Designing a minibinder against a Prochlorococcus DUF1643 protein

One lysine stands out on our target, a DUF1643 domain-containing protein from Prochlorococcus. It projects from a helix and, in the starting model, meets the binder through both nonpolar packing and a salt bridge. All structures and outcomes here are computed, and none of these binders has been made or measured.

The target: MFSECRSYRWILKRELLSGKKTILFIGLNPSKANTSNNDKTLVRIINFCSRWNYKNIYIINLFGLISKSPDQLSKSNDPIGENNDLITLKSLQFWRENNNCDLWLGWGDKGQLKGRDRKVLKLIKKFSNLKSNENNFSKRILSLGLSKKGNPRHPLYMPNQSFLRKFDL

The starting 65-residue minibinder: MSEEEILARMEAVLSFLDDFFSGSGSVSESSEKEMEMLLSELGEANEELVELVAERILEKLRRKR

Predicted starting complex, target first:
Amino acid sequence: MFSECRSYRWILKRELLSGKKTILFIGLNPSKANTSNNDKTLVRIINFCSRWNYKNIYIINLFGLISKSPDQLSKSNDPIGENNDLITLKSLQFWRENNNCDLWLGWGDKGQLKGRDRKVLKLIKKFSNLKSNENNFSKRILSLGLSKKGNPRHPLYMPNQSFLRKFDL
Amino acid sequence: MSEEEILARMEAVLSFLDDFFSGSGSVSESSEKEMEMLLSELGEANEELVELVAERILEKLRRKR
């Protein structure tokens, strides 16, 4: 699902041939407009998810702006995009309502731009810290580990043997 | 645009996204294009409106417990 001008991508869905689980990935930003030639990040995500037995993959990003380079995000007047918060809210509702859905954070250090990562982490915390039942959601918030700065590592250059581990909010 | 009209468009978008996540129906290309246009017409995101939507979602989740 794209913006009308095609400069933004709000959400992408992929269904693999096999697998049993669902995953919601939150990355930095889309690099291509969903072409037949998948970008390098999407290829990595699909390959990881296939090995981890995921069937359904939902991909959203901290920034909706389609850009080939994270450095180009800082040059934009509006890298988030006007609808990205709404899409993020609905995606987190889906994650919260589906026990078979894991949440995978992988936006890297550039997610700190404009405080965007902190805003999204606040939302994740609100959806995970409901009074009536809080014990299952912390196990479903995952990453490929932390960068030196403490940020969830981006999947693009991670080794093939990488595994998901608990991400502490 | 009136507050009532903004809320009605927001509800239409939320309903479409529920269908998108459920996978229960093939979302037609024409329906997806209509939703992309409705999203564009909402204009600049109103942070107060986004917070109201967030609270409605959280309340719904509490009731299912």

That lysine is the target's Lys90, and the binder's first helix lies against it. The second helix reaches the target's Phe2 and Asn83, while the third runs past its Leu89 and Phe127. Each variant is built on the running best and replaces it only by ranking better.

What does I57F, an aromatic substitution in the binder's third helix, do to the starting design?

Prediction: It ranks worse. The binder's Ile57 fits against the target's Leu89, Gln93 and Phe127, whereas the phenylalanine variant cannot be placed reliably. The ring may be too bulky for that space.

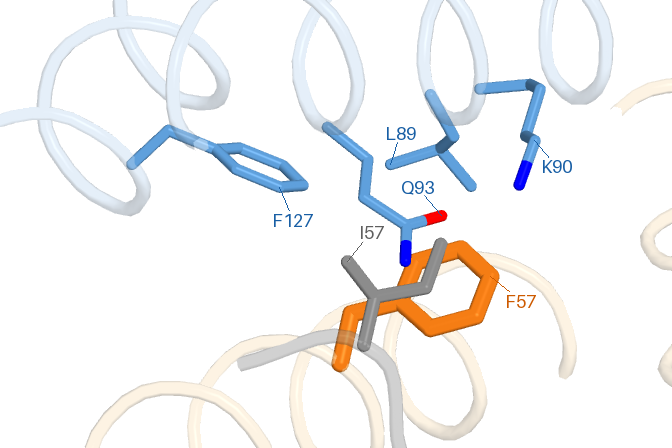
I57F, with the old side chain gray, the new one orange, and target residues Leu89, Lys90, Gln93 and Phe127 blue. Each close-up shows one of several predicted models, with close polar atoms joined by dashes; the description keeps to bonds found in a majority of the models.

And A54L, which enlarges a side chain one turn earlier?

Prediction: The modelled interface improves, and A54L is carried forward. Alanine reaches only the target's Leu89, but leucine also meets Leu123 and Phe127. It probably fills a hydrophobic gap between target helices, shielding more nonpolar surface from water.

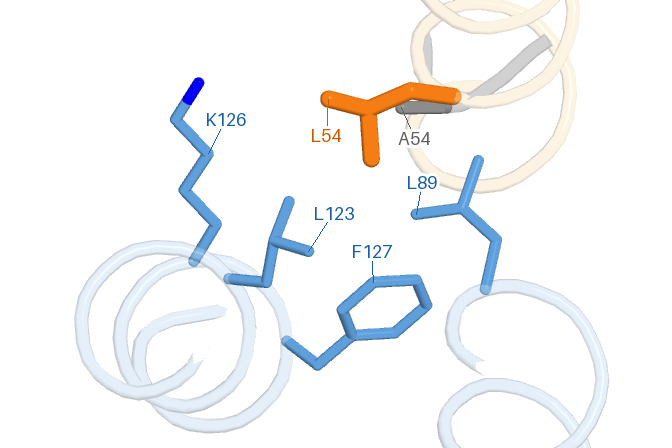
A54L beside target residues Leu89, Leu123, Lys126 and Phe127.

With Leu54 in the binder, how does I57V fare?

Prediction: This variant ranks worse. Valine, one carbon smaller, keeps the target's Gln93 and Phe127 but loses Leu89, which suggests an underfilled space. Elsewhere, binder Leu61 gains contact with target Gln93, and binder Val50 leaves target Asp85.

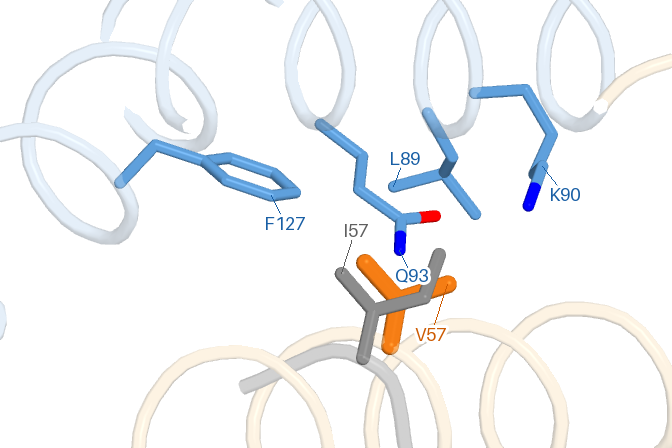
I57V among the target's Leu89, Lys90, Gln93 and Phe127.

What about L42F, in the second helix?

Prediction: The ranking hardly moves, so leucine stays. The binder's Leu42 has no consistent target partner, and the ring only grazes the target's Asn83. Binder Glu36 also loses its contacts with target Phe2, and binder Ser40 its hydrogen bond to target Glu4, with no evident net cost.

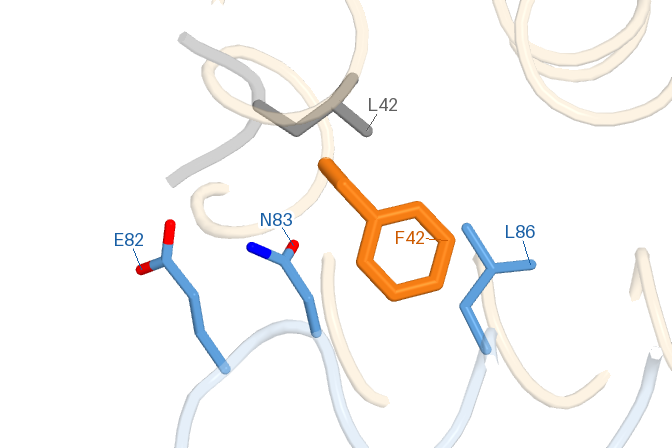
L42F near target residues Glu82, Asn83 and Leu86.

What happens when K64S removes a charge from the binder's tail?

Prediction: The design ranks better and becomes the running best. Lysine forms a salt bridge with the target's Glu97, while serine holds no lasting contact. Binder Glu32 newly touches target Met1, but these changes do not clearly explain the gain.

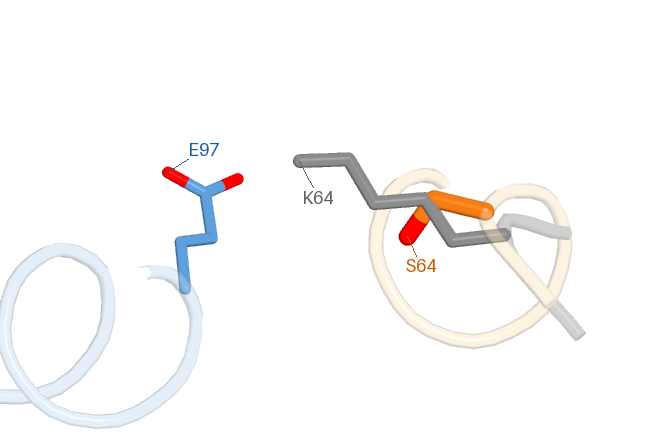
K64S with the target's Glu97.

The running best now carries A54L/K64S. How does L61K, late in the third helix, compare?

Prediction: The modelled interface deteriorates sharply. Leucine rests against the target's Arg96, Glu97, Phe127 and Leu130; lysine merely brushes Leu130. The salt bridge from binder Lys60 to target Glu97 also disappears. A positive charge probably sits poorly between nonpolar side chains and an arginine.

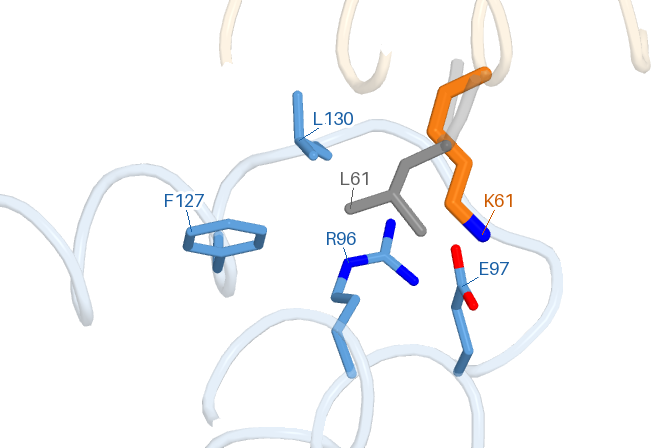
L61K amid target residues Arg96, Glu97, Phe127 and Leu130.

Does R65L, at the binder's last residue, make a difference?

Prediction: It ranks about the same and is not kept. Contact shifts from the target's Ser132 to Leu130, a natural partner for leucine. A chain end is often mobile, which may limit what such packing is worth.

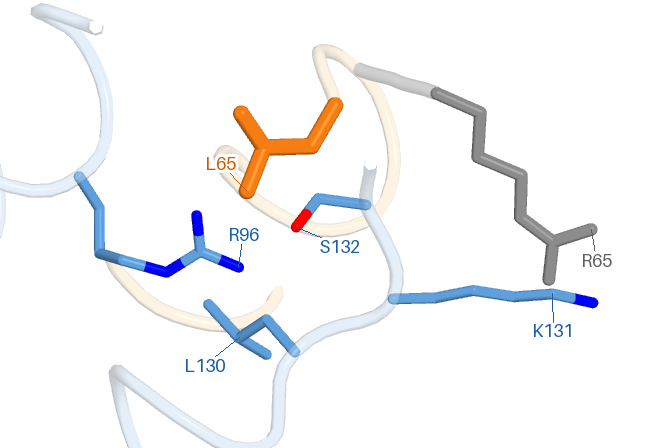
R65L near the target's Arg96, Leu130, Lys131 and Ser132.

Back in the second helix, what does L42V do?

Prediction: The variant ranks worse. Neither leucine nor valine steadily touches the target, so direct contacts offer no explanation. Valine branches close to the backbone and favors helices less than leucine or phenylalanine does, so the cost may lie in the binder's own fold.

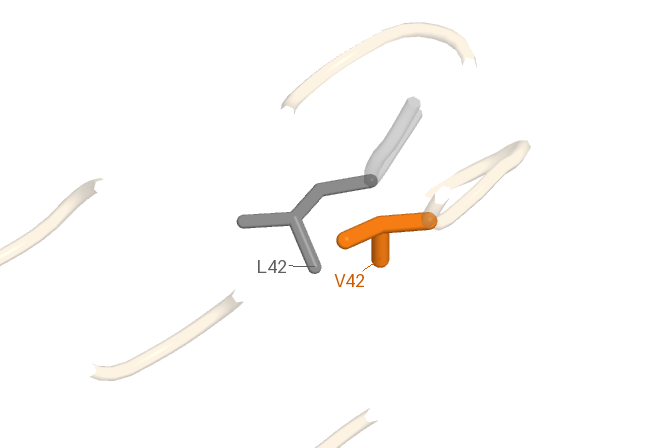
L42V, with no target residue close enough to be drawn.

What follows if L58A trims a side chain in the third helix?

Prediction: It ranks far worse. In the running best, Leu58 only skims the target's Lys126 and Leu130, yet with alanine the complex has no dependable arrangement. Those light contacts hardly explain so large a loss. Leucine also meets target Phe127 in several other models and may support the surrounding packing.

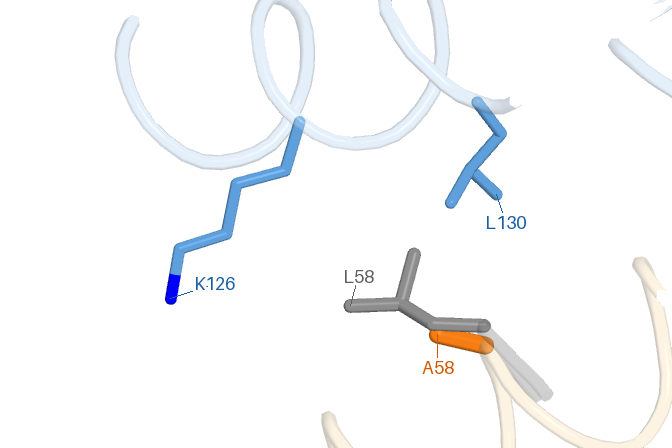
L58A beside target residues Lys126 and Leu130.

How does E36L, exchanging an acid for a nonpolar residue in the second helix, turn out?

Prediction: The modelled interface deteriorates. Glutamate lightly touches the target's Arg6, whereas leucine settles against Phe2. Losing a negative charge near that arginine may cost more than the new packing returns.

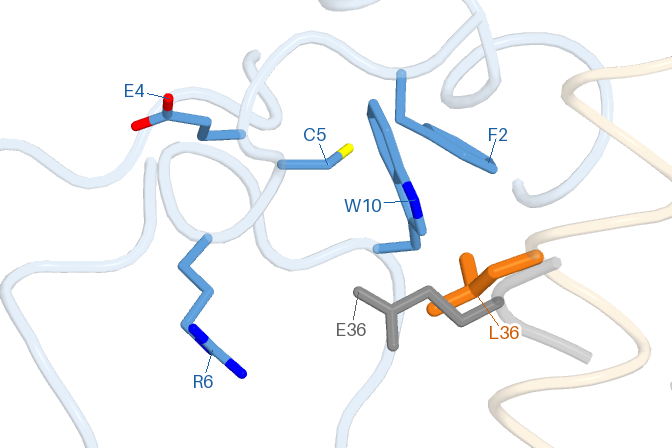
E36L with the target's Phe2, Glu4, Cys5, Arg6 and Trp10.

What does one extra carbon do in V50I, early in the third helix?

Prediction: The ranking is essentially unchanged, and valine remains. Isoleucine keeps the contact with the target's Asp85 and adds Leu86, but binder Val53 loses that same leucine. This looks like one contact traded for another.

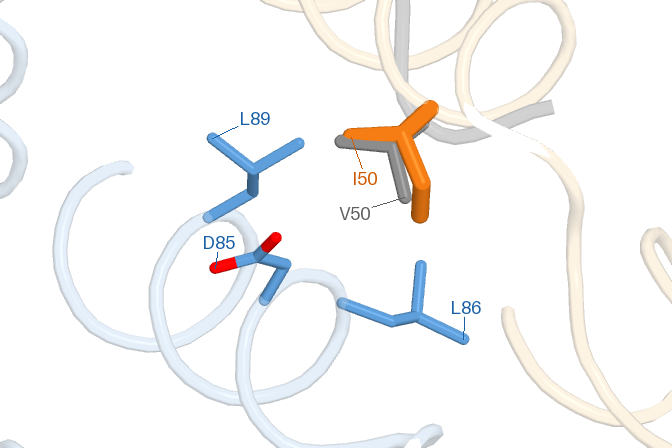
V50I next to target residues Asp85, Leu86 and Leu89.

Turning to the first helix, what should we expect of F20N?

Prediction: The design ranks far worse. The binder's Phe20 lies against the target's Ile11, Lys13 and Tyr58, all on strands, and the asparagine variant finds no convincing placement. A small polar amide presumably cannot cover this surface as a broad ring does.

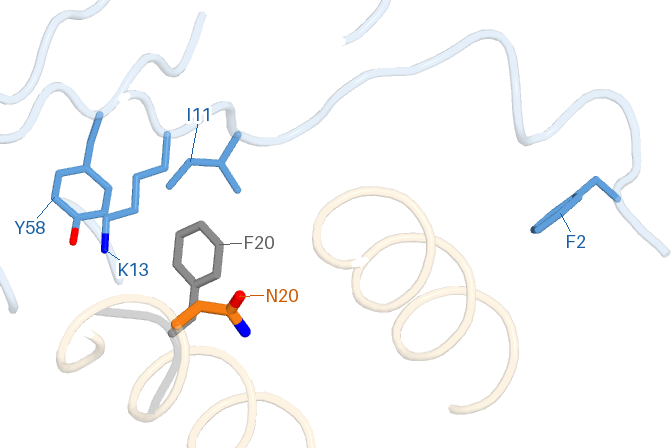
F20N among the target's Phe2, Ile11, Lys13 and Tyr58.

What if I57T puts a hydroxyl into the third helix?

Prediction: The modelled interface deteriorates. Threonine is branched like isoleucine but retains only the target's polar Gln93, losing Leu89 and Phe127. It seems too short and too polar for those hydrophobic partners.

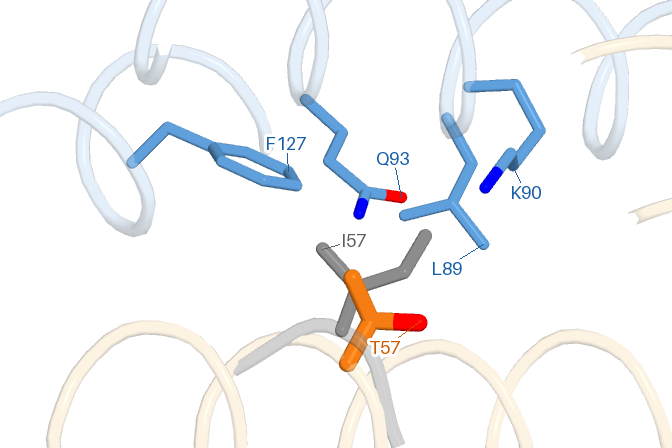
I57T beside target residues Leu89, Lys90, Gln93 and Phe127.

And I57Q, a longer polar side chain at the same position?

Prediction: This one ranks far worse. Isoleucine's packing against the target's Leu89, Gln93 and Phe127 gives way to a model too uncertain to read. Taken together, the substitutions here suggest that both shape and nonpolar character matter.

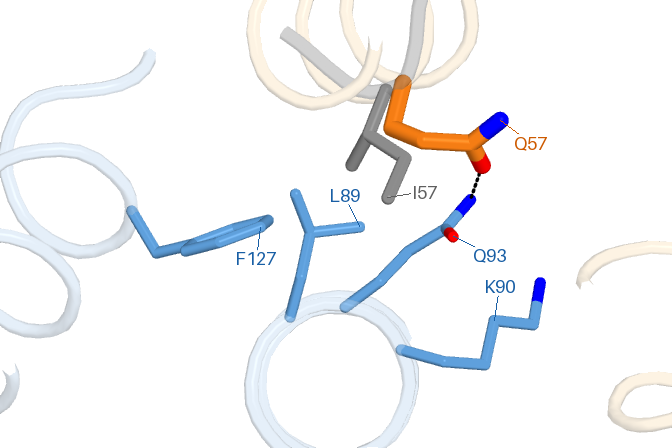
I57Q with the target's Leu89, Lys90, Gln93 and Phe127.

How does L39F, bringing a ring into the second helix, compare with the running best?

Prediction: It ranks better, and L39F is carried forward. Leucine contacts only the target's Asn83, through packing and a backbone hydrogen bond. Phenylalanine gives up that bond but spans Trp10, Asn83 and Ile87, plausibly burying more hydrophobic surface. Binder Met35 also gains target Ile11, and the backbones of binder Gly23 and Gly25 hydrogen-bond to target Lys13.

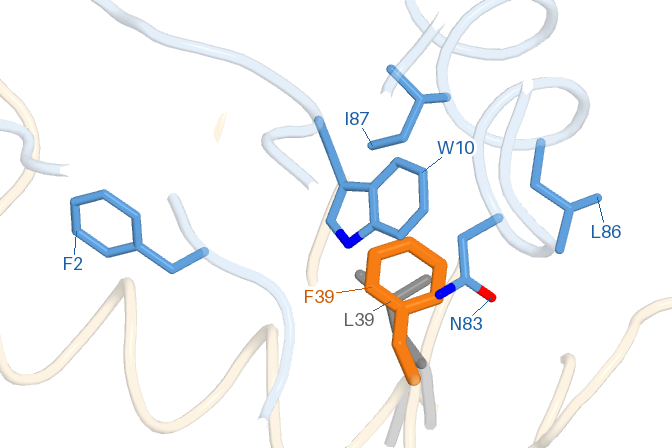
L39F amid target residues Phe2, Trp10, Asn83, Leu86 and Ile87.

Starting now from L39F/A54L/K64S, what does R65N do at the tail?

Prediction: The ranking holds level, so arginine stays. In this background it leans on the target's Lys131, while asparagine just reaches Ser132. With charged, nonpolar and neutral polar residues faring alike, this position appears to contribute little.

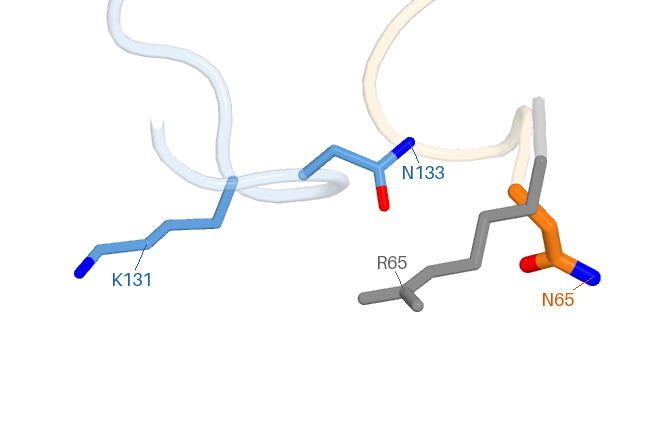
R65N near the target's Lys131 and Asn133.

What comes of M10Y, in the first helix?

Prediction: It ranks worse. The binder's Met10 makes no persistent target contact in the running best, and neither does tyrosine. Binder Ala45 loses touch with target Leu86, so the ring may disturb the binder's packing, though the contacts leave the cause open.

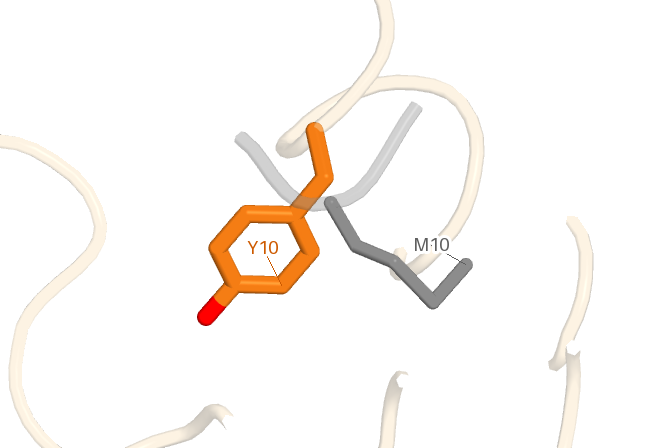
M10Y, with no target residue within drawing range.

Further along that helix, how does F21V fare?

Prediction: This variant ranks far worse. The binder's Phe21 nestles among the target's Ile11, Tyr58, Lys90, Ser91 and Phe94, and its backbone hydrogen-bonds to Tyr58. With valine, the model cannot settle where the binder sits. The ring likely fills a pocket between the target's strands and helix that valine is too small to span.

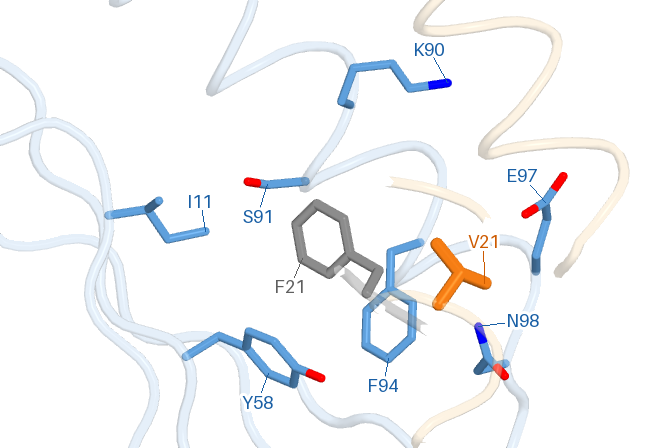
F21V laid onto the earlier design's pose, with target residues Ile11, Tyr58, Lys90, Ser91 and Phe94.

Does D18E, which lengthens an acid in the first helix, change anything?

Prediction: The modelled interface deteriorates. Both acids form a salt bridge with the target's Lys90, so that pairing does not explain the result. Binder Ala45 again parts from target Leu86; perhaps the longer side chain needs a less favorable geometry.

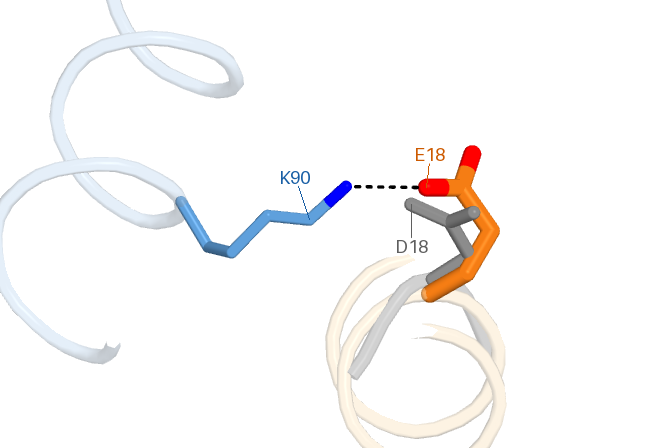
D18E beside the target's Lys90.

The best design overall carries L39F/A54L/K64S. It ranks far better than the start, and its interface is predicted with confidence.

Its sequence: MSEEEILARMEAVLSFLDDFFSGSGSVSESSEKEMEMLFSELGEANEELVELVLERILEKLRRSR

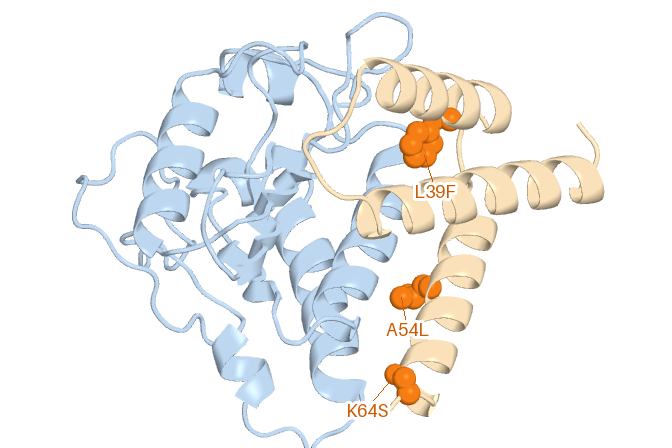
The whole final complex, with the target pale blue, the binder pale orange, and the side chains of L39F/A54L/K64S as orange spheres.

So what does this target want from a binder? The predictions favor well-fitted hydrophobic side chains on both sides of the target helix bearing Lys90. On one side they favor aromatic rings: binder Phe20 and Phe21 over target Ile11 and Tyr58, and binder Phe39 against target Trp10 and Ile87. On the other they favor aliphatic residues, with binder Leu54, Ile57, Leu58 and Leu61 covering the patch formed by target Leu89, Leu123, Phe127 and Leu130. Position 57 looks exacting, since larger, smaller and polar replacements all rank below isoleucine.

Among the binder's polar residues, the models prefer aspartate to glutamate at position 18, opposite target Lys90, glutamate to leucine at 36, and serine to lysine at 64, while position 65 tolerates varied chemistry. They argue most strongly against shrinking the hydrophobic anchors or making them polar or charged. They also caution against treating positions with no steady target contact, such as 10 and 42, as free to change.